Biochemist: The target is an E1-E2 ATPase domain protein from Leptospira interrogans, possibly just one domain of it, and the binder is a nanobody.

Target: MNAVRKLLAMVQIRVSVMRNSSIREIPSEEVVPGDILKLSAGDMIPADCILLESKDLFVNEATLTGETFPIEKFIETISKNSSLSQRTNSLWMGTHVVSGEAIALVIQTGKKQNLEKYPKD

Starting nanobody: QVQLQESGGGLVQAGGSLRLSCAASGSTSNIQSMGWYRQAPGKQRELVAHSTGDDYLYYADSVKGRFTISRDNAKNTVYLQMNSLKPEDTAVYYCNAYDIDAPPGEFGYWGQGTQVTVSS

Predicted starting complex, target first:
Amino acid sequence: MNAVRKLLAMVQIRVSVMRNSSIREIPSEEVVPGDILKLSAGDMIPADCILLESKDLFVNEATLTGETFPIEKFIETISKNSSLSQRTNSLWMGTHVVSGEAIALVIQTGKKQNLEKYPKD
Amino acid sequence: QVQLQESGGGLVQAGGSLRLSCAASGSTSNIQSMGWYRQAPGKQRELVAHSTGDDYLYYADSVKGRFTISRDNAKNTVYLQMNSLKPEDTAVYYCNAYDIDAPPGEFGYWGQGTQVTVSS
């Protein structure tokens, strides 16, 4: 392994997960469905998630929608047929937290997370 | 179509204990994630504890060391053992569940709630 490859491995994106009631920091590619994430400002969202709790949470979804302004995310009284509900309690792989904090449940991830599976506006 | 039914709430003195139960019925084979929320009058609903299995447990800081979530998968039931109860724990406690294979934004399942009242 040359020095460049070794350096690139050192910049691996990491994420805080809750396991056995403890916070662990793991590489983002090691996240699996069922993990509970603790997210805060600046964090990259490593997988598609359902929001379990939020505190003043704003997310930039430009990598998905092209829209550069932050979107507020929160848990609301939920209707299965509400597209607004779907948008507010869903976190998407490849987007990032602008501000606030979240507890999120990782759902099915990987190449199956294309836009066709999780419809947008 | 999953129905969740909470039980075990009631009135208890501060320092006492209660055990909440939530039984899932219906199409339960897809339920892999269950947890507890609570809501006090005039306050936002807050997450108390959540479990996706024996190894993936979350507790709110306000309940760590006092509350224990556990599951009996054979009965499709989740429990919340609440010890060292404080008046601040007074709330309606809601069970919820998610199918973690479902698309993001899908509505989770919720119970009707059970009242817990902790008197000083």

Where is the site?

Structural biologist: On the target's strands, around hydrophobic M18, I36, I50, L52, I103, L105 and I107, plus loops carrying N20 and P33. The nanobody, numbered sequentially, meets it with framework residues, CDR2 and CDR3. All structures and binding changes here are computed, not measured.

Biochemist: Does Y59Q/A102L leave binding unchanged?

Structural biologist: Yes, predicted binding is about the same, so the starting design remains the parent, the best so far on which each candidate is built. Binder position 59 grazes target S21 either way, and 102 trades a faint contact with target I107 for one with Y118. Both seem peripheral.

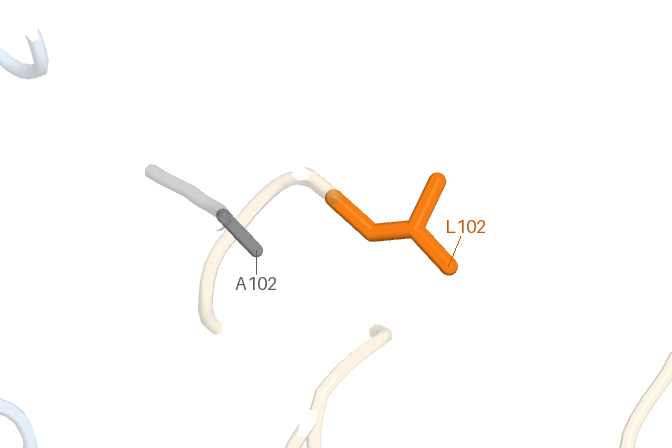
A102L, with no target residue near enough to draw; close-ups show old side chains in gray, new ones in orange and target residues in blue. The close-ups each come from a single predicted structure, whose polar contacts are dashed; the discussion ignores those that don't recur across predictions.

Biochemist: After D55P/Y56F/L57V/Y58Q, does binding go down?

Structural biologist: Yes, predicted binding falls sharply, with no reliable pose. In the parent, binder D55 makes a backbone hydrogen bond with target N20, while Y56 rests on target R19 and G34, and Y58 on target M18, I36 and I103. Proline may distort the loop, and glutamine suits that greasy patch poorly, but neither is tested alone.

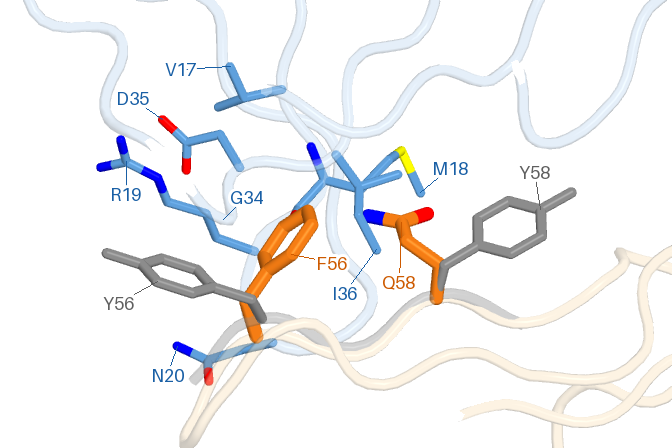
Y56F and Y58Q overlaid on the parent's pose, near target M18, R19, G34 and I36.

Biochemist: Does D55G/L57T strengthen binding?

Structural biologist: No, it is predicted to be much weaker, with no dependable placement. Binder L57 only skims target M18 and S21, and D55 bonds through its backbone, so contacts alone explain little. Glycine may loosen CDR2.

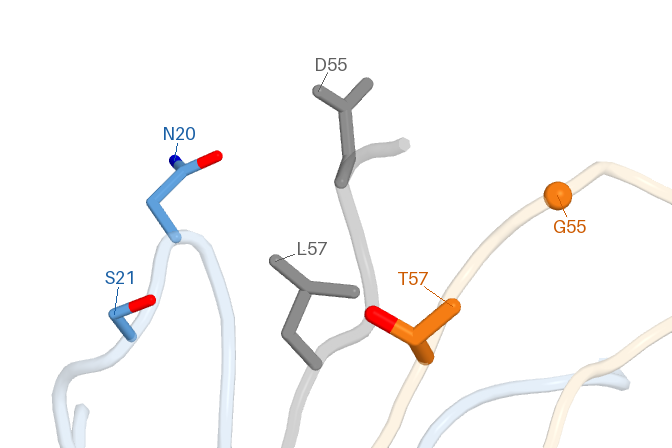
D55G and L57T beside target N20 and S21.

Biochemist: Does D55G/Y56D/L57T/I100S leave binding where it is?

Structural biologist: No, modelled binding goes down. The pose shifts: binder 55 loses steady contact, and D56 bonds to the backbone of target N20 in place of the tyrosine's packing. In CDR3, S100 lacks isoleucine's contact with target P33. Why this fares less badly than D55G/L57T is unclear.

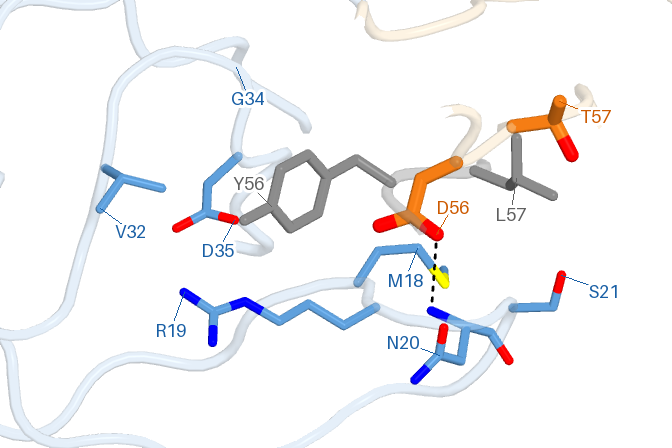
Y56D and L57T near target R19, N20, S21 and G34.

Biochemist: Is binding lower with G53S/Y98I?

Structural biologist: No, predicted binding goes up instead, and this becomes the parent. Binder 53 has no steady contact before or after. I98 in CDR3 covers target I50, L52 and L105, as tyrosine did. The pose adjusts, bringing binder Y37 against target I75 and binder F107 against target I50. A compact hydrophobe may seat better here, though S53 could contribute indirectly.

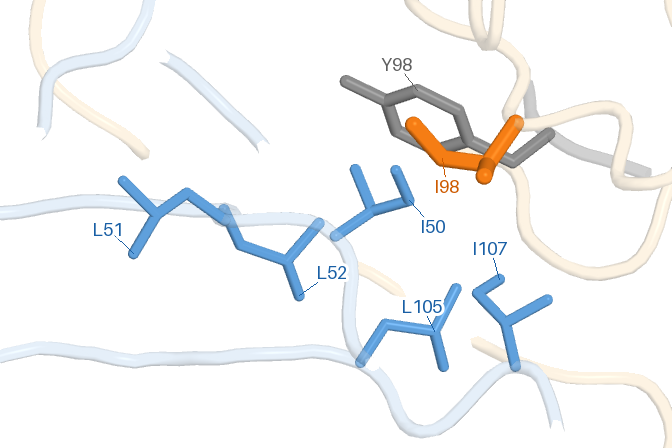
Y98I against target I50, L52 and L105.

Biochemist: Does Y56D/I100R improve binding?

Structural biologist: No, it is predicted to weaken. Binder Y56 lies across target R19, V32, G34 and D35, whereas aspartate only brushes that area. R100 keeps little of isoleucine's packing on target I107, and the shifted pose loses the backbone bond to target N20.

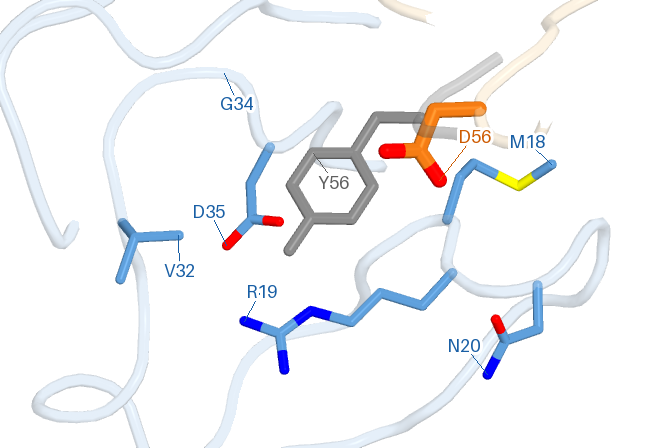
Y56D near target R19, V32, G34 and D35.

Biochemist: Does binding hold steady with Q32I/Y56D?

Structural biologist: Yes, it is roughly level in the prediction, so the parent stays. In CDR1, I32 settles against target P33 and G34, which glutamine only grazed. Binder D56 gives up the ring's packing and sits near target D35, a like charge. A gain and a loss may be cancelling.

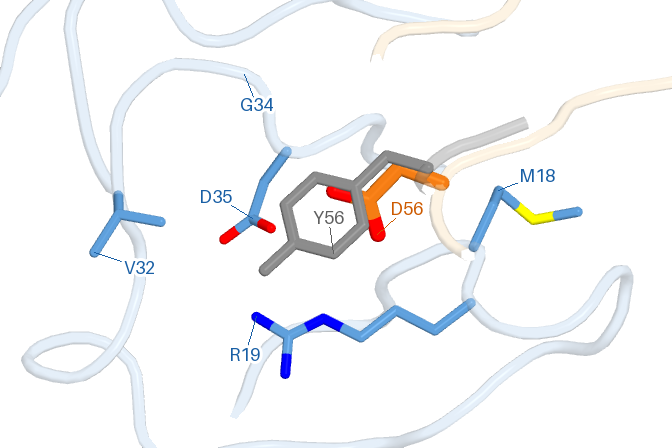
Y56D beside target R19, G34 and D35.

Biochemist: Does binding drop after I98F/G105K?

Structural biologist: Yes, steeply in the prediction, leaving no credible pose. Binder I98 covers the hydrophobic patch, and G105 lightly touches target L84 and Q86. Tyrosine was accommodated at 98, so ring size alone is a poor explanation; lysine might disturb a CDR3 turn.

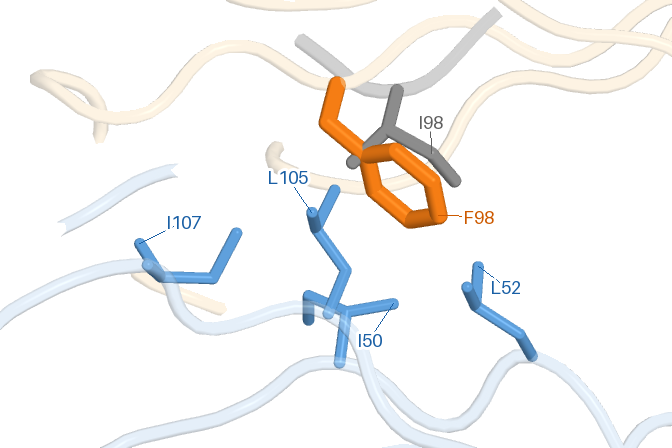
I98F near target I50, L52, L105 and I107.

Biochemist: Does I100R/D101S/F107A/G108A tighten binding?

Structural biologist: Yes, predicted binding strengthens, making this the parent. The contacts don't explain it: binder R100 and A107 touch target I107 and I50, respectively, more lightly than their predecessors, and binder 101 and 108 make no steady contact before or after. The pose shifts, perhaps through a reshaped CDR3.

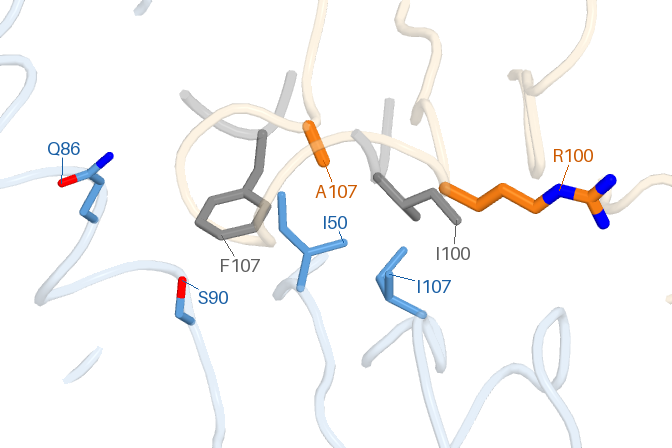
F107A and I100R near target I50, Q86, S90 and I107.

Biochemist: Is binding unaffected by Y56W/I98P?

Structural biologist: No, predicted binding falls heavily, and the placement is uncertain. In this parent, binder Y56 rests on target D35, and I98 still covers target I50, L52 and L105. Tryptophan could crowd the first spot, or proline could distort the base of CDR3.

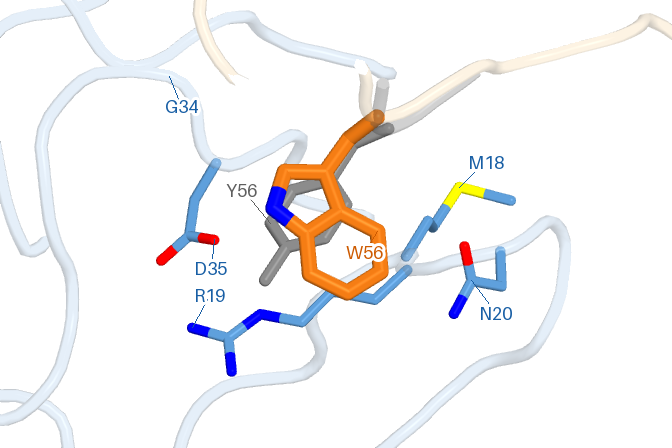
Y56W near target R19, G34 and D35.

Biochemist: Does Y56N/I98S reduce binding?

Structural biologist: Yes, the prediction is weaker. Binder N56 only skims target D35 and its neighbours, while S98 loses target L52 and hardly reaches I50 and L105. Small polar side chains probably leave these surfaces poorly covered.

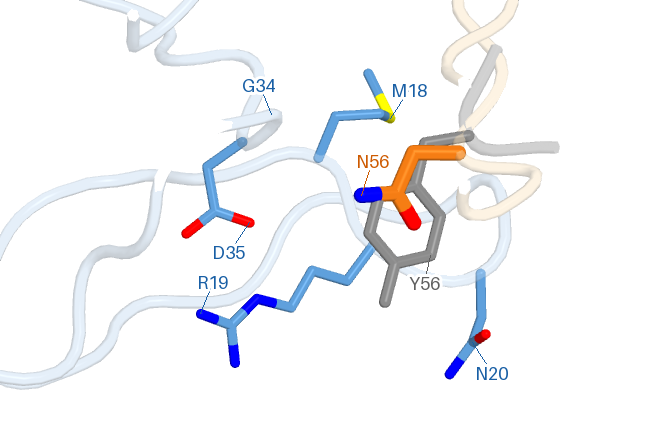
Y56N beside target M18, R19, N20, G34 and D35.

Biochemist: Is binding stronger with L57P/R100K?

Structural biologist: No, modelled binding gets weaker. Binder 57 and 100 keep their faint contacts with target M18 and I107, but binder Y56 comes off target D35. Proline may be bending CDR2 and displacing its neighbour.

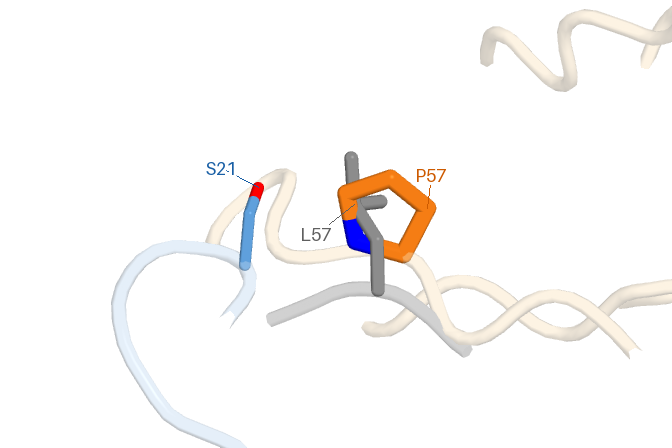
L57P near target S21.

Biochemist: Does S33Y/T52F/Y56L/Y58V leave binding unchanged?

Structural biologist: No, predicted binding is far lower, without a trustworthy pose. Binder S33 and T52 fit against target L105 and G34, where rings might clash. Meanwhile, both CDR2 tyrosines give way to smaller side chains that may cover less of target D35, M18, I36 and I103.

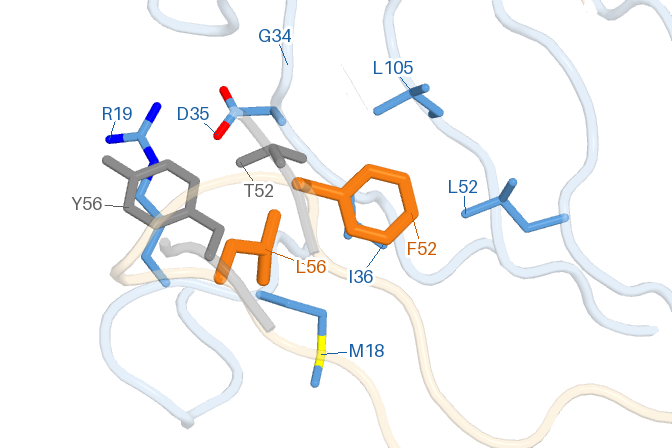
Y56L and T52F overlaid on the parent's pose, near target G34, D35 and I36.

Biochemist: Does binding decline with Q32Y/H50F/Y56L/P104R?

Structural biologist: Yes, greatly in the prediction, and no convincing pose emerges. The parent's Q32, H50, Y56 and P104 rest on target L105, L52, D35 and W92, respectively. Arginine removes proline's rigidity and ring contact, but any of these changes could be responsible.

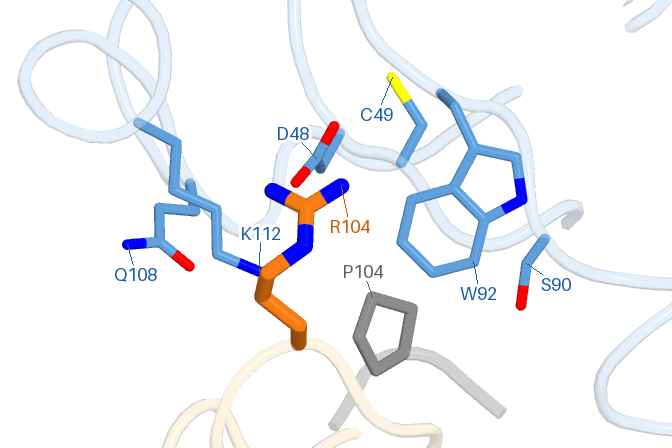
P104R overlaid on the parent's pose, near target D48, S90 and W92.

Biochemist: Does S33T/T52A help binding?

Structural biologist: No, predicted binding is much weaker, with no settled pose. Threonine at binder 33 adds a methyl beside target L105. Alanine at binder 52 removes the hydroxyl that, in the starting design, bonds to the backbone of target G34. Either could upset a close fit.

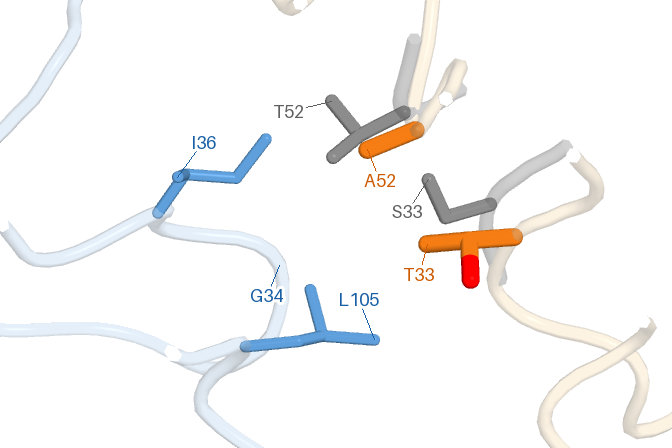
T52A and S33T near target G34, I36 and L105.

Biochemist: Does binding stay the same with S29F/Q32I?

Structural biologist: No, predicted binding goes up, and both changes are kept. Binder 29 has no steady contact either way. Binder I32 swaps glutamine's contact with target L105 for nonpolar packing on target P33 and G34. The same packing appeared with Q32I/Y56D, which points to isoleucine without isolating it.

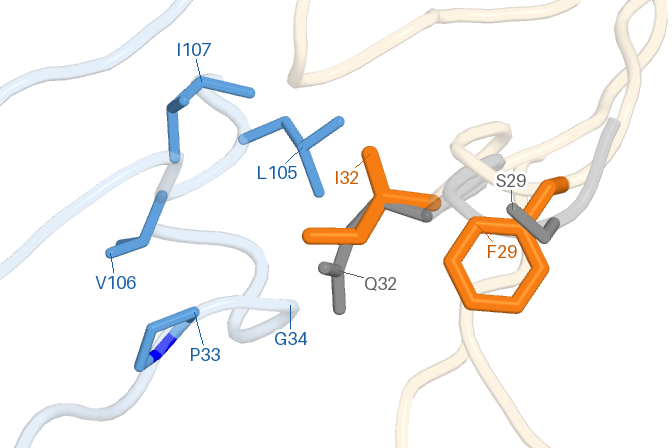
Q32I and S29F, with target P33, G34, L105, V106 and I107.

Biochemist: Which design is best overall?

Structural biologist: That one, carrying S29F/Q32I/G53S/Y98I/I100R/D101S/F107A/G108A. Its predicted binding is far better than the start's, with moderate confidence in the interface.

Final nanobody: QVQLQESGGGLVQAGGSLRLSCAASGSTFNIISMGWYRQAPGKQRELVAHSTSDDYLYYADSVKGRFTISRDNAKNTVYLQMNSLKPEDTAVYYCNAIDRSAPPGEAAYWGQGTQVTVSS

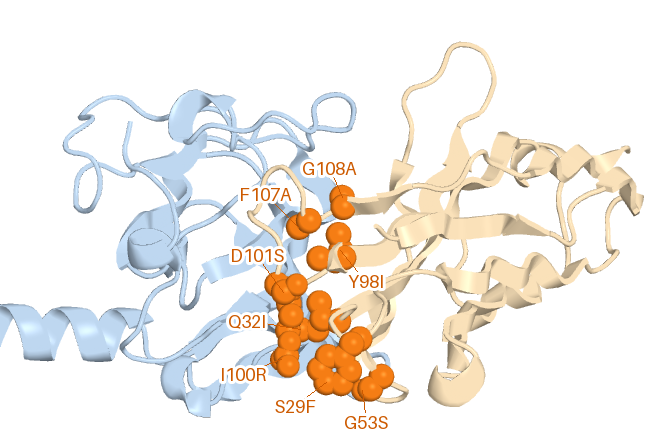
The final complex, with the target pale blue, the binder pale orange and side chains that differ from the start as orange spheres.

Biochemist: What does this target want from a binder?

Structural biologist: The predictions favor hydrophobic cover edged by hydrogen bonds to its backbone. Isoleucine suits binder 98, over target I50, L52 and L105, and binder 32, against target P33 and G34. Framework Y37 and L47, never varied, hold target L52 and E53.

They also favor keeping binder S33 small, T52 bonded to target G34, D55 paired with target N20, and tyrosines at 56 and 58, the latter over target M18, I36 and I103. Binder 59 and 102 look tolerant. They disfavor prolines at binder 55, 57 or 98, small polar residues at 56 or 98, and rings at 33 or 52, although every one of these was tried alongside other changes.